The target is cytochrome c from Xanthomonadaceae.

Target sequence: MPPVRALLMPASLLFLAACQPAGPRAVASLPPASTSATGGDLLARGEYLVRIAGCNDCHTPGYAESGGKVDKAGWLVGSPMGFHGPWGTTYASNLRLRMQQLTEAQWLEYSANLRTRPIMPDFAVRDMSEEDRRAIYRFVHALGAAGQPAPEALPPGRTPPPPYFGMVLPAPPSPPAAAQ

Starting antibody Fv, with its heavy chain (HC) and light chain (LC) each numbered sequentially: VH: EVQLVESGAEVKKPGASVKVSCKASGYTFTFGFMHWVRQAPGQRLEWMGWIDEQEPVTKYSQKFQDRVTITRDTSASTAYMELSSLRSEDTAIYYCARDTHESSEKRGKYRRLVITYWGQGTLVTVSS VL: QSALTQPASVSGSPGQSITISCTGTSSDIGDNNLVSWFQQHPGKAPKLMLYDVSKRPSGVSSRFSGSKSGNTASLTISGLQAEDEADYYCSSFTNSLRAVFGGGTKLTVL

In silico complex, binder last:
């Protein structure tokens, strides 16, 4: 019987966790001021993208384990689940707070240039259209602030507190791995 | 009672580097940016860059980007600013400054892009 | 890189109201509410007086108020007192998350 951990973090699921930074906090409690169909369309689009891009898989505690059955009130609050490997230990950040921290314009530029540590697939976020990145912002910002910041990342060589996934990687490719 | 305590004053020669430290204490959540801002004698405040406290991300002023490196040691709650290839015009007081994301306002209701807490400043003198 | 524009100096008599302006671009000021104001006495680090255009941190007198119209933010000090004599800086953030400061205004209290 194969170990269950093989089902928890396939690399392709991690690519679906595209949303990382939290937006500015002030707008979360505002009713949608927009009465236009365009505004409503972007909120629905943002929710759809969050669902299918896998943002909840890492940024929402319990989401994968429940088969996606977490109420939206608990979405994207960041996770104490560590991702431990040669880079140290990283934690999926609280996007509910990040989206309150940034204006929409700041999020669009930040996400277009996102560079971060494993295992967040920052290239997938950069490949999203500007309108899709805007839709994600508007949806997550509209959910409002919630939760607390995720734990601070740990440097290489520190064993993180449980819970965490320990990533054992193959030897680096030889020539020339330094291209990075 | 957030505190930012910077390292002591430095005297350097042109062409050298300086590394100023900023030890943070008095808060339990790390979500924001640690900024470095300098002020030459009698001059205005000049932003140099920040390091994100949550993600491994930095941003530098275009003026300084080729000479400044901002790092942090999370185990020591300390940020560092290193400025290389020093010139006499780099003589200034160097401040670390942190925005707050939670504060006593841990209800999550305030903005995160608010530079709130400042170190005491570190005088760096560059002379031959 | 860019600086916000402030008057070099402003003066007033005790009890009067004074206003310090801070002008930038639409991206720095007009389209966001990230303006902060700092008071700096000689030899001291800056102190946050206002944030988010008009909000006061705990412990800052209600004599300090802020507003914004178009690309110009304003700091108003009512009931001017001798201890208000200081340098005042505004700040904001660009869309690329760069902080930008004004050139500073020296407030003299007669």
């Amino acid at each position: 019987m194969p170990p269950v951990r093989a089902l928890l973090m396939p690399a392709s699921l991690l690519f679906l966790a595209a949303c990382q930074p939290a937006g500015p906090r002030a707008v979360a409690s505002l009713p949608p001021a927009s009465t236009s169909a365009t505004g409503g369309d972007l909120l629905a689009r943002g929710e759809y993208l969050v669902r299918i891009a896998g943002c909840n898989d890492c940024h929402t505690p319990g989401y994968a384990e429940s088969g996606g059955k977490v109420d939206k009130a608990g979405w994207l609050v960041g996770s104490p689940m560590g991702f431990h490997g040669p880079w140290g230990t990283t934690y999926a950040s609280n996007l509910r707070l990040r989206m309150q921290q940034l204006t929409e314009a700041q999020w669009l530029e930040y996400s277009a240039n996102l560079r971060t540590r494993p295992i967040m697939p920052d290239f997938a976020v950069r490949d999203m259209s500007e309108e899709d990145r805007r839709a994600i912002y508007r949806f997550v910002h509209a959910l409002g602030a919630a939760g607390q910041p995720a734990p601070e990342a740990l440097p290489p060589g520190r064993t993180p507190p449980p819970p965490y996934f320990g990533m054992v990687l193959p030897a680096p490719p030889s020539p020339p791995a330094a291209a990075q | 009672e957030v505190q930012l305590v910077e390292s002591g004053a430095e005297v350097k020669k042109p062409g050298a580097s300086v590394k100023v430290s900023c030890k943070a204490s008095g808060y339990t959540f790390t979500f924001g940016f640690m900024h470095w801002v300098r002020q030459a004698p009698g001059q205005r405040l000049e932003w140099m860059g920040w390091i994100d406290e949550q993600e491994p991300v930095t941003k530098y002023s275009q003026k300084f980007q080729d000479r400044v490196t901002i790092t942090r040691d999370t185990s020591a709650s300390t940020a560092y600013m290193e400025l290389s290839s020093l010139r006499s015009e780099d003589t200034a007081i160097y401040y670390c400054a942190r925005d707050t994301h939670e504060s006593s306002e841990k209800r999550g209701k305030y903005r995160r892009l608010v530079i709130t807490y400042w170190g005491q400043g570190t005088l760096v003198t560059v002379s031959s | 890189q860019s600086a916000l524009t402030q008057p070099a100096s402003v003066s007033g008599s005790p009890g009067q109201s004074i206003t310090i302006s801070c002008t930038g671009t639409s991206s720095d000021i007009g389209d966001n509410n990230l303006v902060s104001w700092f008071q700096q006495h000689p030899g001291k680090a800056p102190k946050l007086m206002l944030y988010d255009v008009s909000k006061r941190p705990s412990g800052v007198s209600s004599r300090f108020s802020g507003s914004k119209s178009g690309n110009t933010a304003s700091l108003t000090i009512s009931g001017l007192q001798a201890e208000d004599e200081a340098d005042y800086y505004c700040s904001s953030f660009t869309n690329s998350l760069r902080a930008v400061f004004g050139g500073g205004t020296k407030l003299t209290v007669l």

All structures and binding outcomes here came from computation, and none was measured.

The first variant combined HC F29L, LC L34N and LC T94F, and was predicted to bind far more weakly than the starting design. LC T94, in CDR-L3, had made a backbone hydrogen bond to target Q106. LC L34, in CDR-L1, had only grazed target T103 and Q106, and HC F29, in CDR-H1, had no consistent partner. The variant could not be placed reliably on the target. A bulky phenylalanine might have disturbed the backbone bond, but no single mutation could be blamed.

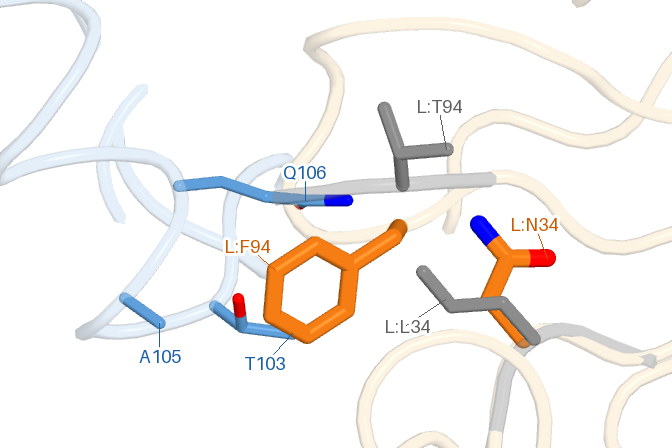
LC T94F and L34N overlaid on the earlier pose near target T103, A105 and Q106, with old side chains gray, new ones orange and target residues blue. Dashes in these pictures mark polar contacts in a single prediction; some don't hold up in repeat predictions, and the text doesn't count them.

With LC L97V, predicted binding was much weaker than for the starting design. This CDR-L3 leucine had rested against target L102 and the helical residues Q106 and Y110. Valine is also hydrophobic, but it is shorter and branches closer to the backbone, so it may have been unable to fill the same space. No dependable binding geometry emerged.

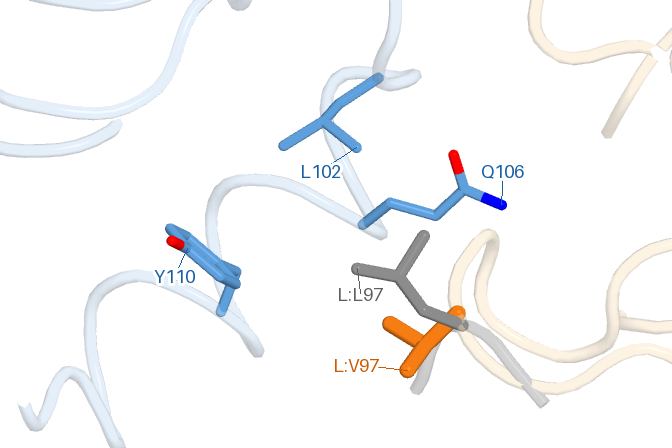
LC L97V laid onto the earlier pose, with target L102, Q106 and Y110.

HC G108T, in CDR-H3, was far inferior to the starting design by the score. The glycine had only brushed target A145, and the variant's placement was uncertain. So faint a contact did not explain the loss. Glycine permits backbone angles that threonine disfavors, and the loop may have needed that freedom.

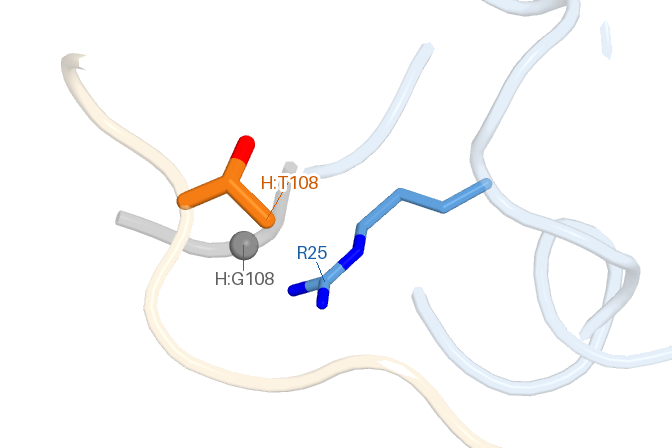
HC G108T superimposed on the earlier pose, with target R25.

LC L97Y was predicted to bind much more weakly than the starting design. A large aromatic ring replaced the leucine that had fitted against target L102, Q106 and Y110, and the model found no convincing arrangement for the complex. Since both a smaller and a larger side chain had fared poorly, the site appeared sensitive to shape as well as hydrophobicity.

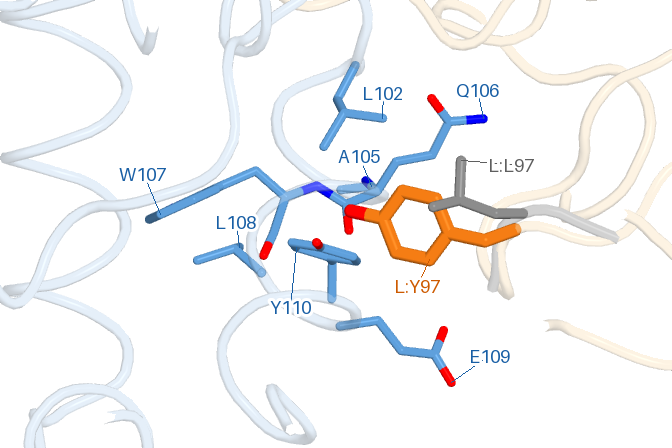
LC L97Y laid onto the earlier pose, with target L102 and A105 through Y110.

For HC F33L, in CDR-H1, predicted binding was far weaker than at the start. The phenylalanine had made only glancing contact with target R98 and Q101, and the leucine variant had no reliable pose. The ring may have supported neighboring binder loops, although its target contacts alone offered little explanation.

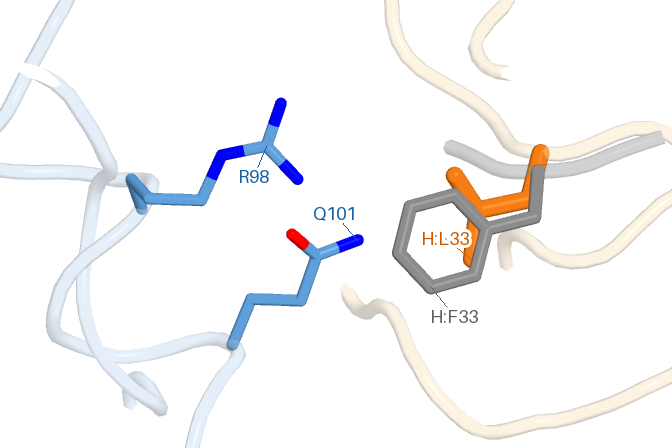
HC F33L overlaid on the earlier pose, with target R98 and Q101.

The next variant carried HC F33Q, HC H101K and LC L97Q, and by the score it was far inferior to the starting design. It made two hydrophobic positions polar, one beside target R98 and Q101 and the other against target L102, Q106 and Y110. It also put a positive charge at a CDR-H3 position with no regular target partner. The resulting pose was uncertain. Both hydrophobic positions had already proved sensitive, so either could have accounted for the loss, and the lysine's effect remained unknown.

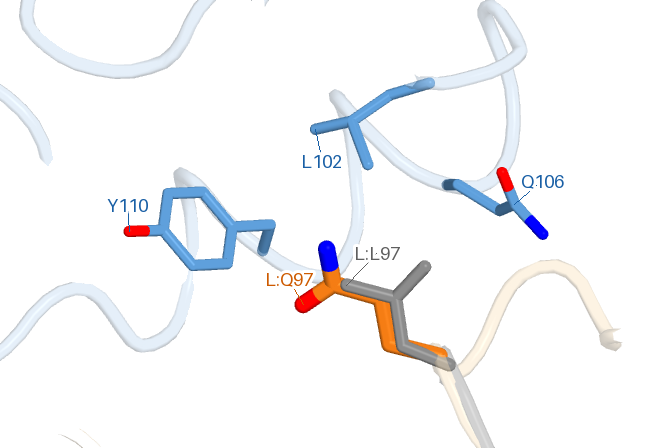
LC L97Q superimposed on the earlier pose, with target L102, Q106 and Y110.

HC D52T made predicted binding much weaker than that of the starting design. This CDR-H2 aspartate had formed a salt bridge with target R98, on a helix. Threonine can form hydrogen bonds but has no negative charge to pair with arginine. The variant could not be positioned with confidence, suggesting that the charge pair helped anchor the complex.

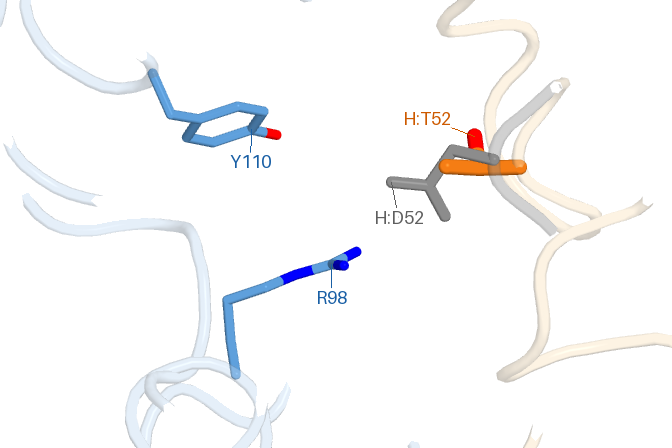
HC D52T laid onto the earlier pose, with target R98 and Y110.

LC L34S was predicted to bind far more tightly than the starting design and became the best design so far. The leucine had skimmed target T103 and Q106, whereas the serine had no lasting target contact. Nearby, LC F93 gained a backbone hydrogen bond to target Q106. LC L97 exchanged its contact with target L102 for one with E109, against which LC S96 no longer packed. The smaller side chain may have let CDR-L3 settle better along the helix. The earlier asparagine at this position had come with other mutations, so it offered no clean comparison.

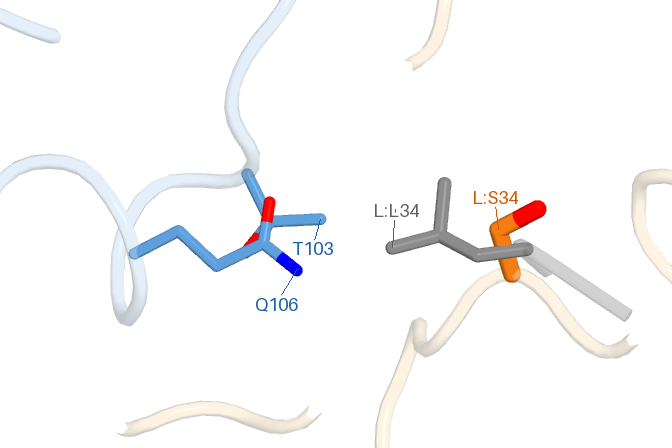
LC L34S with target T103 and Q106.

On this new background, HC R112K left predicted binding essentially unchanged and was not kept. The CDR-H3 arginine now lay only loosely against target Q100, Q101 and T103, and lysine retained just a light touch on Q101. Either long, positive side chain seemed acceptable at this peripheral position.

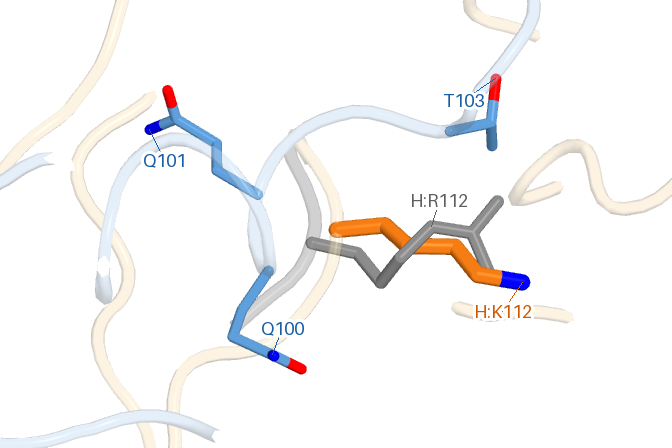
HC R112K with target Q100, Q101 and T103.

HC L113I, also in CDR-H3, was about level with the best design so far by the score, and was not carried forward. Leucine had packed against target Q101, and isoleucine did the same while also reaching L102. The two isomers apparently served equally well, and the added contact brought no clear gain.

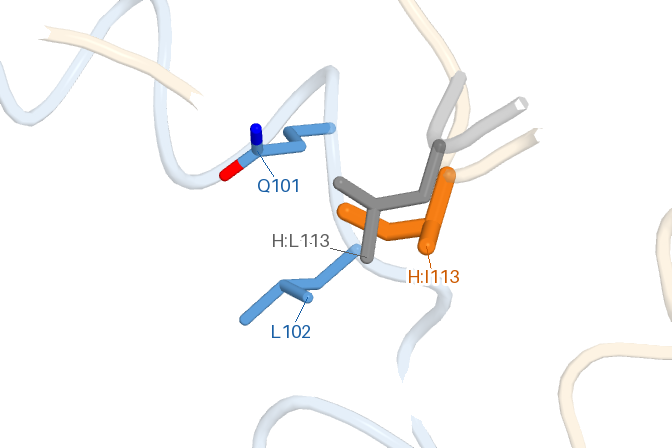
HC L113I with target Q101 and L102.

Together, HC Y110R, HC R112S and LC N95Y were predicted to bind far more weakly than the best design so far. In CDR-H3, HC Y110 had grazed target Q100 and A145, and HC R112 had brushed target Q100, Q101 and T103. In CDR-L3, LC N95 had sat against target A105. No trustworthy pose was obtained. Tyrosine might have been too bulky against that helix, but the changes in CDR-H3 charge and shape were also possible causes.

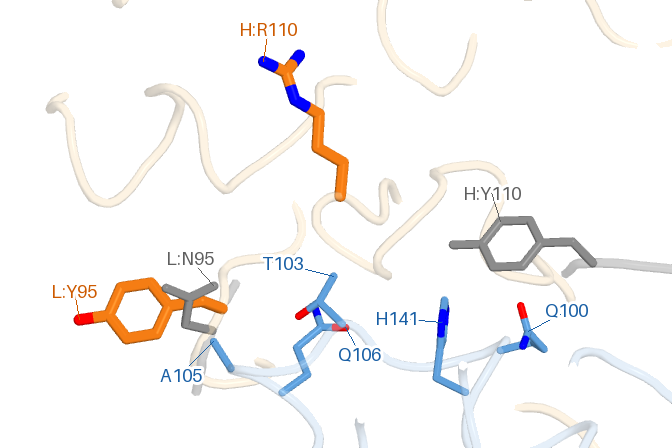
LC N95Y and HC Y110R with target Q100, T103, A105, Q106 and H141.

The variant with HC T30Y, P56Q and G108L was far inferior by the score to the best design so far. HC T30, in CDR-H1, had lightly touched target P149 and E152. HC P56, in CDR-H2, had lain against target T116 and R117, and HC G108 had skimmed target A145 and A146. The new complex was poorly defined. Losing the glycine had been costly before and might have been enough here, though the mutations were not separated.

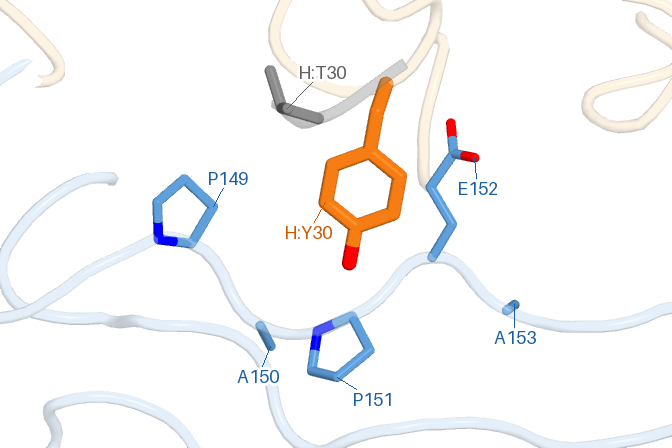
HC T30Y with target P149 through A153.

With HC P56F, predicted binding was stronger, and this variant, which retained LC L34S, became the best design so far. Proline had contacted both target T116 and R117, while phenylalanine packed against R117 alone. An aromatic face suits arginine's flat, positively charged end, and removing proline also frees the backbone. Either effect might have helped CDR-H2 adjust. HC W50 came to rest against target Y110, HC Q54 gained a hydrogen bond to the backbone of target P151, and HC E55 gained one to target S93.

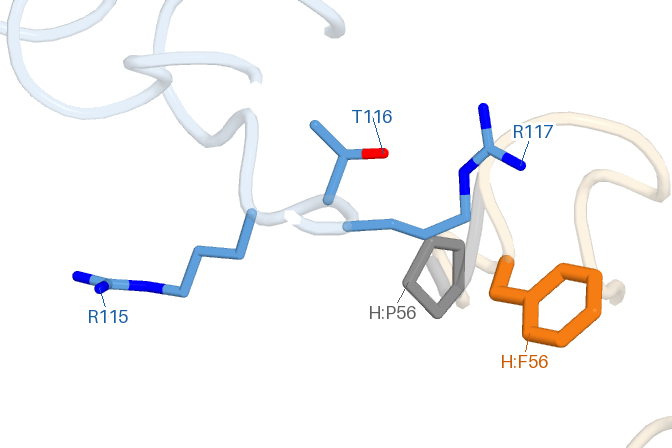
HC P56F with target R115, T116 and R117.

HC F31T, HC R112F and LC S96N together gave much weaker predicted binding than the best design so far. HC F31, in CDR-H1, had nestled among target L97, R98, Q101 and P149, with a backbone hydrogen bond to Q101. Threonine merely brushed P149. HC F112 packed against target Q101 and L102, more closely than the arginine had, and LC position 96 still only grazed target E109.

HC H101 and HC Y110 gained contacts with target Q101, but CDR-H2 lost ground: HC W50 and D52 lost their packing and hydrogen bond, respectively, with target Y110, and HC Q54 left target S93. Removing the HC F31 ring was the likeliest cause, although it was not tested alone.

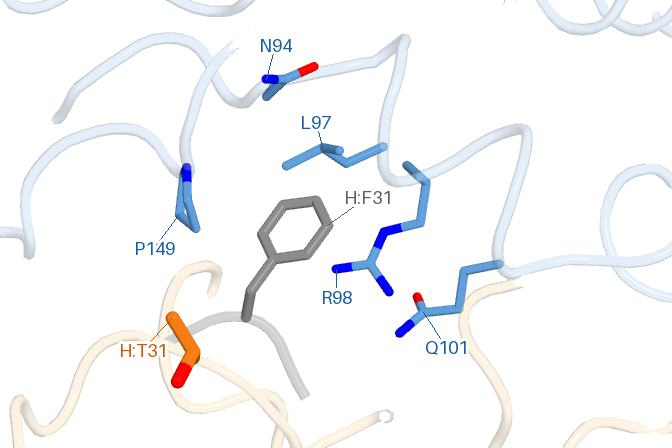
HC F31T with target N94, L97, R98, Q101 and P149.

The combination of HC F29L, Q54H and R111K was superior by the score and became the best design so far. In CDR-H2, HC Q54 had contacted target S93 and formed hydrogen bonds involving target R117 and P151. Histidine instead bonded to the backbone of target Y91 and packed against Y91, S93 and A150, plausibly because its ring offers both a flat surface and polar nitrogens.

HC L29 kept the phenylalanine's contact with target P149 but not with Q148, and HC K111, in CDR-H3, touched target Q100 and Q101 as lightly as arginine had. HC F31 gained target S93, while HC E55 lost a salt bridge to target R117. The credit belonged to the set, but the result showed that F29L, also present in the first variant, could be tolerated here.

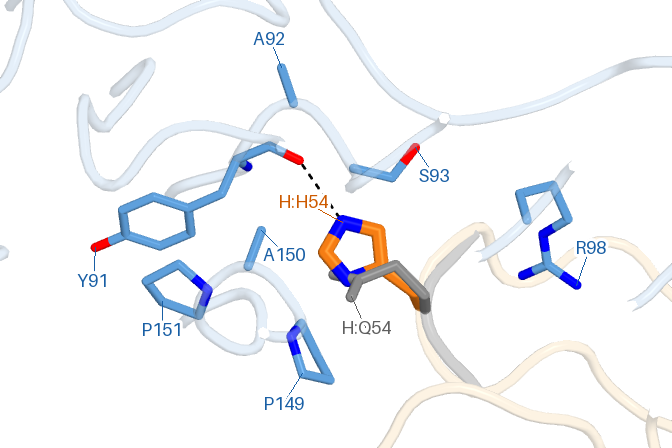
HC Q54H with target Y91, A92, S93, R98, P149, A150 and P151.

A variant with HC F31K, G32S and S103R was predicted to bind far more weakly than the best design so far. HC F31 had been surrounded by target S93, L97, R98, Q101 and P149, whereas lysine only grazed Q101. Its positive charge may also have been unwelcome beside target R98. HC position 32 lost a faint contact with target Q101, and HC position 103, in CDR-H3, stayed marginal to target Q148. HC L29, T30 and T74 lost their contacts with target P149, E152 and A153, respectively. This again pointed to the ring at HC position 31, without isolating it.

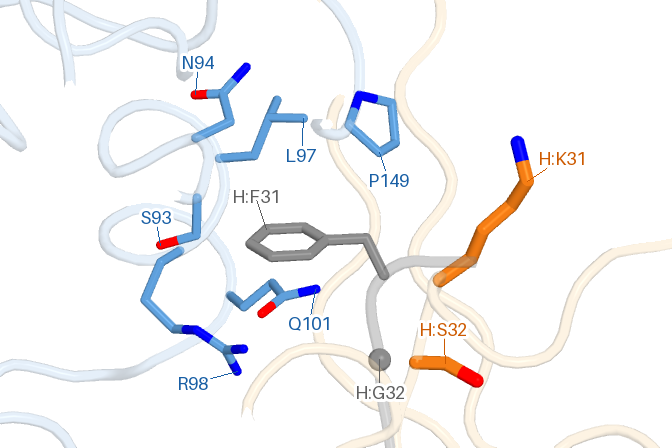
HC F31K and G32S with target S93, N94, L97, R98, Q101 and P149.

The best design overall carried LC L34S and HC F29L, Q54H, P56F and R111K. It was predicted to bind far more tightly than the starting design, with a confidently modelled interface.

Final sequence: VH: EVQLVESGAEVKKPGASVKVSCKASGYTLTFGFMHWVRQAPGQRLEWMGWIDEHEFVTKYSQKFQDRVTITRDTSASTAYMELSSLRSEDTAIYYCARDTHESSEKRGKYKRLVITYWGQGTLVTVSS VL: QSALTQPASVSGSPGQSITISCTGTSSDIGDNNSVSWFQQHPGKAPKLMLYDVSKRPSGVSSRFSGSKSGNTASLTISGLQAEDEADYYCSSFTNSLRAVFGGGTKLTVL

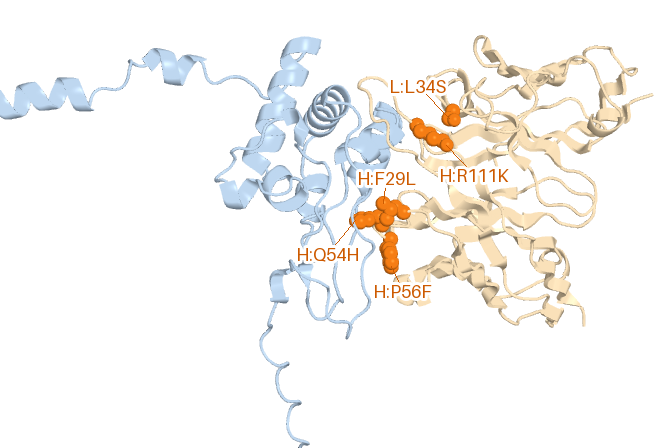
The final complex, with the target pale blue, the binder pale orange and side chains that differ from the start shown as orange spheres.

Against this target, the predictions favored an acidic HC D52, paired with target R98 and hydrogen bonded to target Y110, and an aromatic HC F31 among target S93, L97, R98, Q101 and P149. Along the target helix bearing Q106, E109 and Y110, they favored leucine at LC position 97, backbone hydrogen bonds from LC F93 and T94, and a small serine at LC position 34. On the target loops, they favored phenylalanine at HC position 56 against R117 and, as part of a combination, histidine at HC position 54 beside Y91 and S93.

Further modelled support came from HC W50 and V57 against target Y110, HC E55 bonded to target S93 and T116, and salt bridges from HC K59 to target E109 and framework HC R72 to target E152, though none of these binder residues was varied. Conservative swaps at HC positions 112 and 113 were tolerated. The predictions argued against resizing LC L97, neutralizing HC D52 or removing the HC F31 ring, and against replacing HC F33 or G108, which mattered despite hardly touching the target.